# Antibody swaps against a phage ferritin/DPS domain protein

The target was a ferritin/DPS domain-containing protein from an unclassified Caudoviricetes phage, and the sequence used may represent only one domain. The site was a largely helical surface extending into the C-terminal tail.

Target sequence: MGNYSTAYYSAVALANDMKHVHTHAKGTLFDNIHNICNEYYEKANEEADTLAELAIEKEEAIMNPSYLLDGLDYKPTNYSRYSFELAMHTVMDCIEKYLVVLANLRNKTDDPSVQSLLDDMMRYWNKEKDYKIKARLADSDWE

Starting antibody Fv: VH: EVQLVESGGGLVQPGGSLRLSCAASGFSLLVRSMHWVRQAPGKGLEWVAAIYVMVGPTYYADSVKGRFTISADTSKNTAYLQMNSLRAEDTAVYYCSRGLSLNYLDVWGQGTLVTVSS VL: DIQMTQSPSSLSASVGDRVTITCRASQDIRLFLAWYQQKPGKAPKLLIYSAKYLQSGVPSRFSGSRSGTDFTLTISSLQPEDFATYYCQQAKKFPYTFGQGTKVEIK

Structure prediction before any mutation:
């Protein structure tokens, strides 16, 4: 499996995890969880489309993600319910797993236009992971 | 297999300069914040500086602002602490550390000793 | 700056004892509190993050709790390898600050 295909599958996995947290959120701040997970779901799908296009350009085979997600060294989130705190920690963990894949791809490509694209993707997710989720935890009365 | 290795410590006179290095392996500086924490002999821990390599800002303790600069070289996966105008009270073991998303320090190097003395 | 006041500064206890260390923040830091263990001559090690969650590989005898701005680290049954100095750290806002430490000595 190629490096661009791996990033594509990781973006699909992130989108699936955001959907799962979105549909299983409960309790105080349900709307906050719902909105942020929906935003991340949409963003991850947009990046999945972009990464799939790059994989095709690099002549990497792309399979239906359903056949490969089980074979990746990746364990999807699968709690039956998410409180605000659990949701935010889960989202941060999911984003980090995707960032690790993007960083690995960034290190293996020497194409400056791809490096710039990956840097833009990584800036978005690092800012969400390191600043925006922390602000939500700090400013929300979720206890 | 995540590892941080500090280097560059040593003996320096007051007013002098040193640059500390923190070589990271097993993870990318693009994904995690990096921090420096120091510990004077027989004393507690003092946070010194942090950098978010990808998204930009640097932060410093008031005791070092204007004298110390944290930076990173992503091609070498290495963080740095440039220490200028050193004072006796800067004498410490300097640790580099990796931050989790909420900046808890989950991996630490073994430290490098900086001694500021005449 | 947010000050972290840790107590006691030291304690002695026997193997099997329940040990409690407290840390008070000078202002509300929500759950943004970590606990570290440092053995002599070694780097600190993260034990507890977000006040109550165990870092991977940390024994379940360690636990953390919060009541307002008061935070507690508990060792339910002290073991010989728990001889160390323990630090709390707030991670709410820069500059991040540590408590002064609590040295735990085994009798």
């Amino acid at each position: 499996m190629g490096n661009y295909s791996t990033a594509y599958y990781s973006a699909v996995a992130l989108a699936n995890d955001m959907k799962h947290v979105h549909t299983h959120a409960k309790g105080t701040l349900f709307d906050n969880i719902h909105n942020i997970c929906n935003e991340y779901y949409e963003k991850a799908n947009e990046e999945a489309d972009t990464l799939a296009e790059l994989a095709i350009e690099k002549e990497e085979a792309i399979m239906n993600p359903s056949y490969l997600l089980d074979g990746l060294d990746y364990k999807p989130t699968n709690y039956s319910r998410y409180s605000f705190e659990l949701a935010m920690h889960t989202v941060m963990d999911c984003i980090e797993k995707y960032l690790v894949v993007l960083a690995n791809l960034r290190n293996k490509t020497d194409d400056p236009s791809v490096q710039s694209l990956l840097d833009d993707m990584m800036r978005y997710w690092n800012k969400e992971k390191d600043y925006k989720i922390k602000a939500r935890l700090a400013d929300s009365d979720w206890e | 297999e995540v590892q941080l290795v500090e280097s560059g410590g040593g003996l320096v006179q007051p007013g002098g300069s040193l640059r500390l290095s923190c070589a990271a392996s097993g993870f990318s500086l693009l994904v995690r914040s990096m921090h420096w924490v120091r510990q004077a002999p027989g004393k507690g821990l003092e946070w010194v500086a942090a950098i978010y390599v990808m998204v930009g800002p640097t932060y410093y303790a008031d005791s070092v602002k204007g004298r110390f600069t944290i930076s990173a070289d992503t091609s070498k996966n290495t963080a740095y602490l440039q220490m200028n105008s050193l004072r006796a009270e800067d004498t410490a073991v300097y640790y580099c550390s990796r931050g989790l998303s909420l900046n808890y320090l989950d991996v630490w190097g073994q430290g490098t000793l900086v001694t500021v003395s005449s | 700056d947010i000050q972290m006041t840790q107590s006691p500064s030291s304690l002695s206890a026997s193997v099997g004892d329940r040990v409690t260390i407290t840390c008070r923040a000078s202002q509300d830091i929500r759950l943004f509190l970590a606990w570290y263990q440092q053995k002599p001559g070694k780097a600190p090690k993260l034990l507890i993050y977000s006040a109550k969650y165990l870092q991977s590989g940390v024994p379940s005898r360690f636990s953390g709790s919060r009541s307002g701005t008061d935070f507690t680290l508990t060792i339910s049954s002290l073991q010989p390898e728990d001889f160390a100095t323990y630090y709390c750290q707030q991670a709410k806002k820069f500059p991040y600050t540590f408590g002064q430490g609590t040295k735990v000595e085994i009798k």

Residues were numbered sequentially along each chain, without an antibody numbering scheme. The heavy chain faced target M92–V100 and M122–L137, while the light chain faced E85, H89 and K134–E143. No binding was measured, and all structures and effects described here were computed predictions.

## Loops across the helical face

The light-chain F32L/S50Q/A91E mutant showed greatly reduced predicted binding. In the parent sequence, F32 lay against target K134, L137 and A138, S50 hydrogen-bonded to H89, and the A91 backbone bonded to K134. The mutant could not be placed reliably, so no individual swap could be blamed.

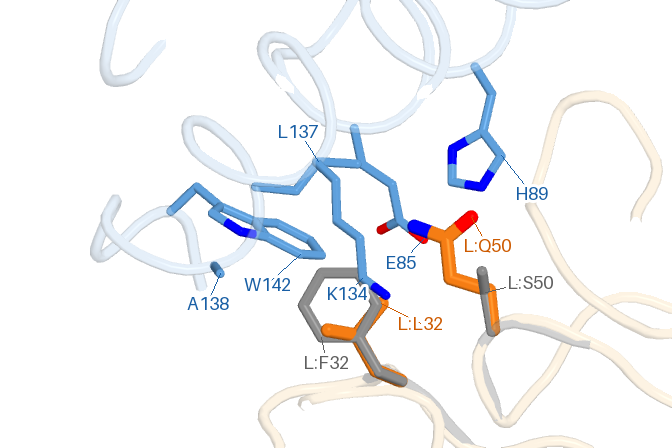
Light-chain F32L and S50Q overlaid on the parent pose near target H89, K134, L137 and A138, with old side chains gray, new ones orange and target residues blue. These views use one predicted model apiece and draw its polar contacts as dashes; the discussion ignores those that don't recur across predictions.

Heavy-chain S28N/P57V/N103S, placed in the parent sequence, appeared highly unfavorable to modelled binding. P57 had rested on target Y131, whereas S28 and N103 only grazed A103 and K134. No dependable binding mode emerged, and these modest contacts offered little explanation, although the swaps may have altered loop shape.

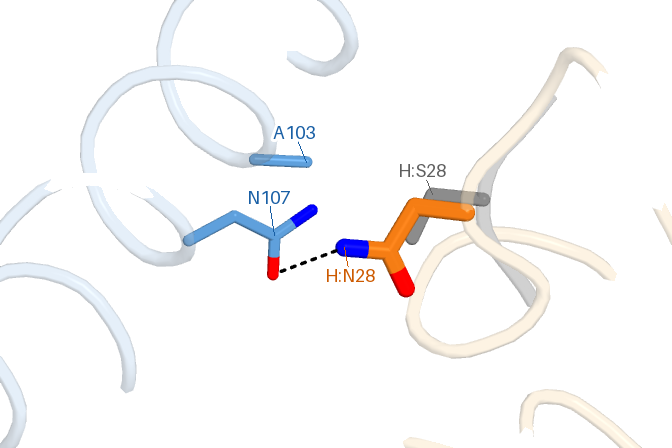
Heavy-chain S28N beside target A103 and N107.

The mutant combining heavy-chain S101R with light-chain L31I/A91P was expected to lose much of its affinity. Previously, S101 had touched target M92 and K129, L31 had met E85 and W142, and the A91 backbone had bonded to K134. The mutant's placement was uncertain. Proline restricts the backbone and arginine adds bulk and charge, but their effects were not separated.

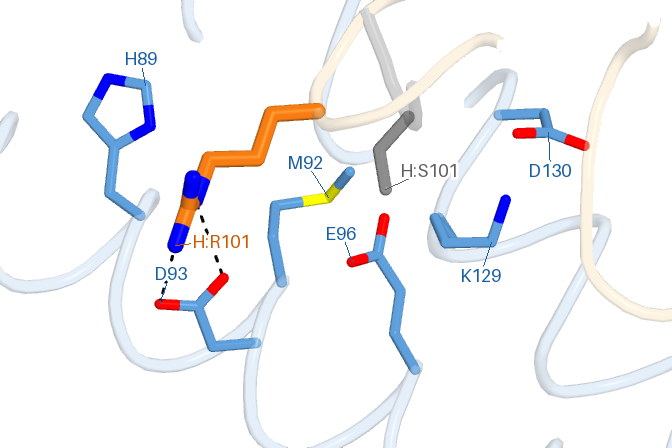
Heavy-chain S101R among target M92, D93, E96 and K129.

Heavy-chain S101T alone showed sharply reduced predicted binding. This CDR-H3 threonine stayed against target M92 and hydrogen-bonded to E96, but left K129. Farther away, light-chain R30 lost its hold on A138. The branched side chain may have shifted the Fv, though the local contacts did not explain so large a penalty.

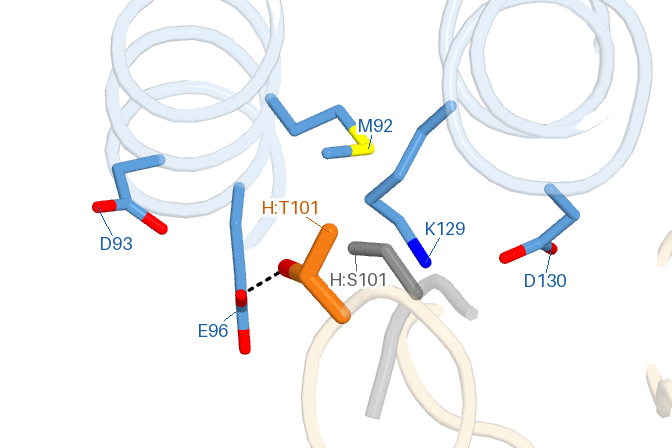
Heavy-chain S101T near target M92, E96 and K129.

Heavy-chain V55L appeared favorable to modelled binding. Like valine, this CDR-H2 leucine nestled against target R123, N126 and Y131, and its longer nonpolar side chain probably filled the space better. Backbone hydrogen bonds formed from heavy-chain S101 to E96 and light-chain K92 to K134, while heavy-chain R32 lost its packing against E96. This mutant became the parent sequence.

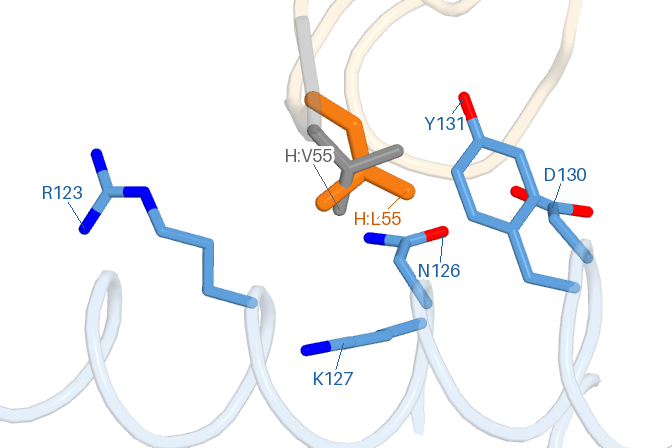
Heavy-chain V55L beside target R123, N126 and Y131.

## CDR-L2, CDR-H2 and CDR-H3

The light-chain K52R mutant was expected to keep roughly the affinity of the parent sequence. Both lysine and arginine formed a salt bridge with target E85, suggesting that either cation suited this CDR-L2 position. Light-chain R30 traded a bond to the S140 backbone for one to the D139 backbone. The swap was not retained.

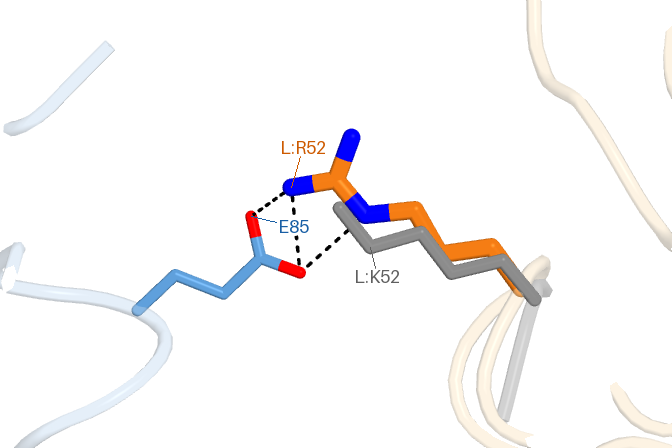
Light-chain K52R opposite target E85.

The mutant carrying heavy-chain Y52F/M54N and light-chain K52R showed reduced predicted binding. Heavy-chain M54 had lain along target D119, M122 and R123, and asparagine replaced that packing with hydrogen bonds to R123 and N126. Heavy-chain F52 kept D130 but lost Y131, while the light-chain salt bridge to E85 survived. The new polar bonds apparently did not repay the lost packing.

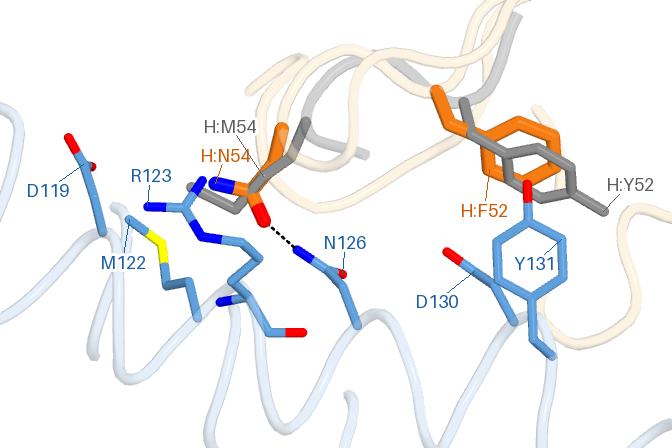
Heavy-chain M54N and Y52F near target M122, R123, N126, D130 and Y131.

Heavy-chain Y52F by itself appeared inconsequential for modelled binding and was not adopted. The ring again stayed on target D130 and left Y131, and the light-chain K92 backbone bond to K134 disappeared. The hydroxyl therefore seemed dispensable. With light-chain K52R also neutral alone, heavy-chain M54N became the likeliest cause of the preceding loss, although it was never tested separately.

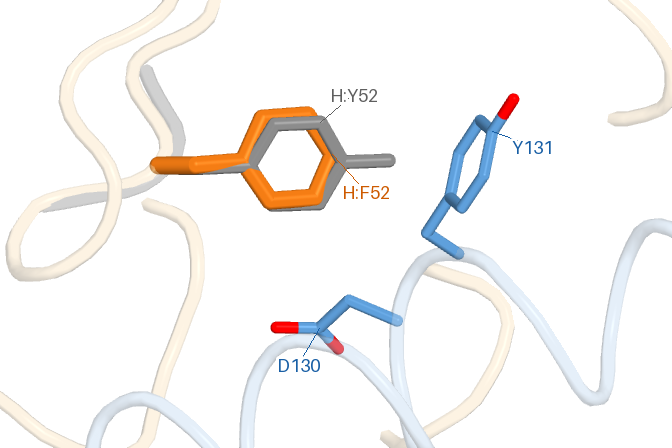
Heavy-chain Y52F beside target D130 and Y131.

The heavy-chain P57D/S101H/L102F mutant was expected to gain affinity. At position 102, leucine had touched target M92 and K134, and phenylalanine additionally reached H89, I133 and L137. D57 hydrogen-bonded to Y131, which proline had only brushed in the parent. H101 kept M92 but gave up serine's contacts with E96 and K129. Fuller coverage of a largely nonpolar patch was a plausible cause, but no swap was isolated. All three entered the parent sequence.

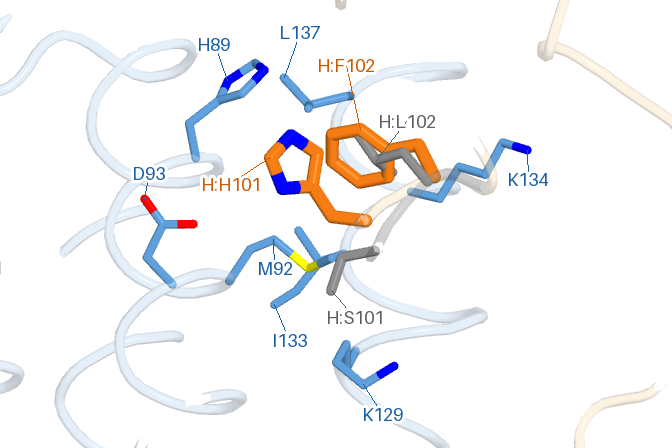
Heavy-chain L102F and S101H among target H89, M92, I133, K134 and L137.

## CDR-H2 and the helix bearing Y131

Heavy-chain L55E showed essentially unchanged predicted binding, and leucine was kept. Leucine had contacted target R123, N126, K127 and Y131. Glutamate preserved N126 and Y131 but moved close to the like-charged D130. The basic R123 and K127 nearby may have offset that repulsion, although no salt bridge formed.

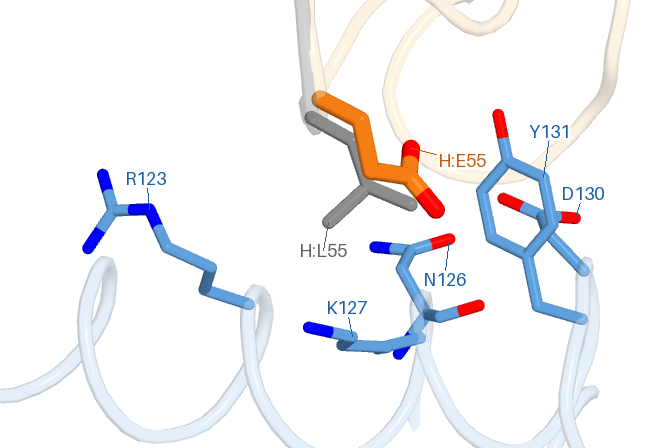
Heavy-chain L55E among target R123, N126, K127, D130 and Y131.

Heavy-chain L55R appeared strongly unfavorable to modelled binding. Arginine abandoned leucine's contacts and only skimmed target D130, while light-chain Y53 lost its hydrogen bond to E85. Since valine, leucine and glutamate were all accommodated, arginine's length or its positive charge near R123 and K127 was the probable problem.

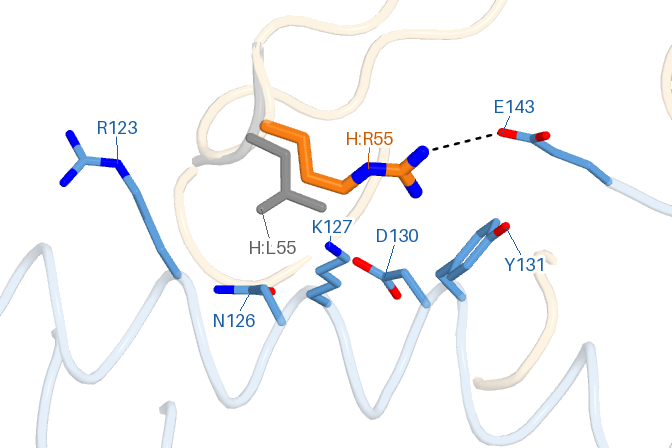
Heavy-chain L55R near target R123, K127, D130 and Y131.

The heavy-chain Y52I mutant was expected to suffer a large loss of affinity. Tyrosine had lain against target D130 and Y131, and with isoleucine no reliable complex was obtained. Given the earlier tolerance of phenylalanine, this position seemed to need a flat aromatic ring, which a branched aliphatic group could not replace.

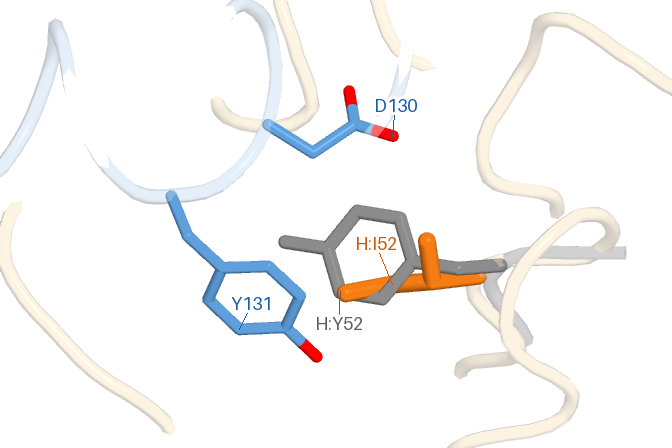
Heavy-chain Y52I overlaid on the parent pose beside target D130 and Y131.

## The light-chain side and neighboring heavy-chain loops

Heavy-chain H101N with light-chain K52A/K92W showed greatly reduced predicted binding. Heavy-chain N101 still touched target M92, and light-chain W92 kept the contacts of lysine while adding packing against K134. Light-chain A52, however, could not bridge to E85, and heavy-chain F102 slipped off H89. The missing salt bridge may have mattered, but the combination left this unresolved.

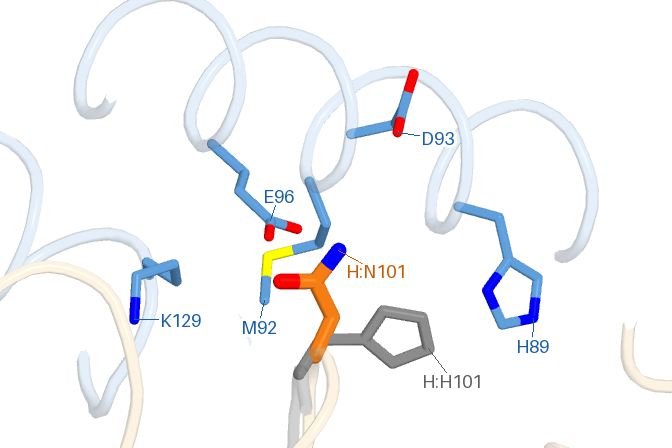
Heavy-chain H101N near target H89, M92 and E96.

Light-chain R30Q/Y49F/Y53D appeared highly unfavorable to modelled binding. R30 had bonded to the backbone of target L137, A138 and S140, leaned on W142 and paired with E143. Y53 had engaged E85 and H89, while framework Y49 only skirted H89. The mutant had no well-defined placement. Removing a cation from the acidic tail and putting aspartate near E85 were both plausible liabilities.

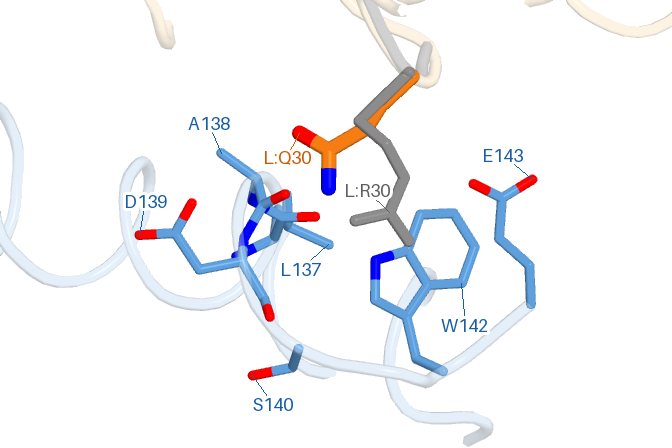
Light-chain R30Q overlaid on the parent pose near target A138, S140, W142 and E143.

The light-chain R30K mutant was expected to retain about the same affinity and was not carried forward. Lysine kept the packing on target A138 and the bond to the S140 backbone, but lost the rest, including the E143 salt bridge. Arginine's wider network thus seemed unnecessary, at least while the position stayed positive.

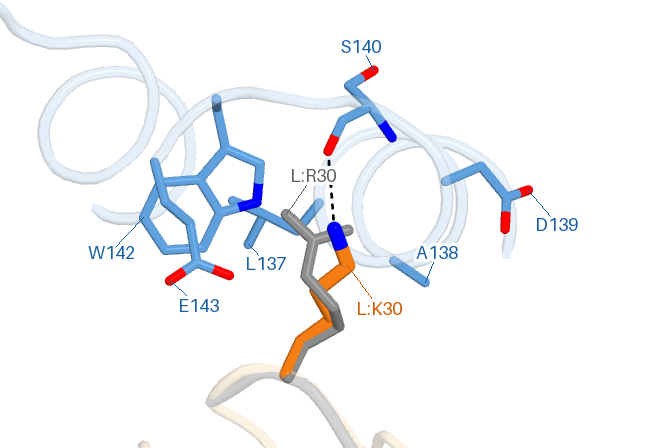
Light-chain R30K beside target A138, S140 and E143.

Heavy-chain Y52H with light-chain L31D/A91L showed much weaker predicted binding. Heavy-chain H52 kept tyrosine's partners, reached target N126 and hydrogen-bonded to D130, while light-chain L91 preserved the backbone bond to K134. Light-chain D31 lost leucine's packing on E85 and W142 and set its negative charge beside E85. That repulsion was a reasonable suspect, though it was not tested alone.

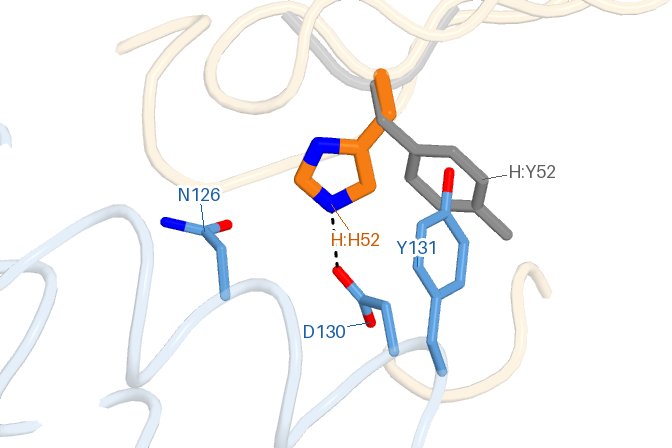
Heavy-chain Y52H near target N126, D130 and Y131.

## Preferences of the site

The best design carried heavy-chain V55L/P57D/S101H/L102F with the original light chain. Its interface was modelled with confidence, and its predicted binding was far better than that of the starting Fv.

Final sequence: VH: EVQLVESGGGLVQPGGSLRLSCAASGFSLLVRSMHWVRQAPGKGLEWVAAIYVMLGDTYYADSVKGRFTISADTSKNTAYLQMNSLRAEDTAVYYCSRGLHFNYLDVWGQGTLVTVSS VL: DIQMTQSPSSLSASVGDRVTITCRASQDIRLFLAWYQQKPGKAPKLLIYSAKYLQSGVPSRFSGSRSGTDFTLTISSLQPEDFATYYCQQAKKFPYTFGQGTKVEIK

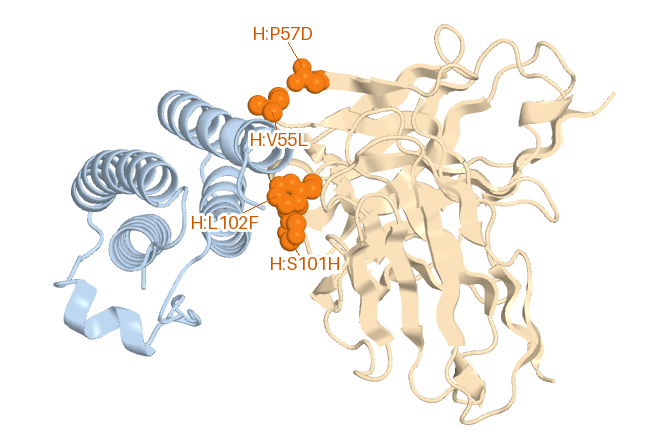
The final complex, with the target pale blue, the antibody pale orange and side chains differing from the start as orange spheres.

Around target R123–Y131, the predictions favored an aromatic ring at heavy-chain 52 and leucine at 55, where glutamate was tolerated. Less directly, they supported methionine at heavy-chain 54 against M122 and R123. Heavy-chain F102 on the H89/M92/I133/L137 patch, H101 on M92 and D57 bonded to Y131 were favored as a set.

On the light-chain side, the predictions accepted lysine or arginine at 52, opposite target E85, and at 30, beside the tail. The best model also kept light-chain L31, F32 and Y53 as packing residues, with hydrogen bonds from light-chain 91, 92 and 96 to target K134. Heavy-chain L30, V31 and R32, never varied, held target M122, V100 and E96, respectively.

The clearest swaps to avoid, according to the predictions, were heavy-chain Y52I, L55R and S101T. Acidic residues facing target E85, removal of light-chain cations and replacement of light-chain A91 were disfavored only within combinations, so those cautions remained tentative.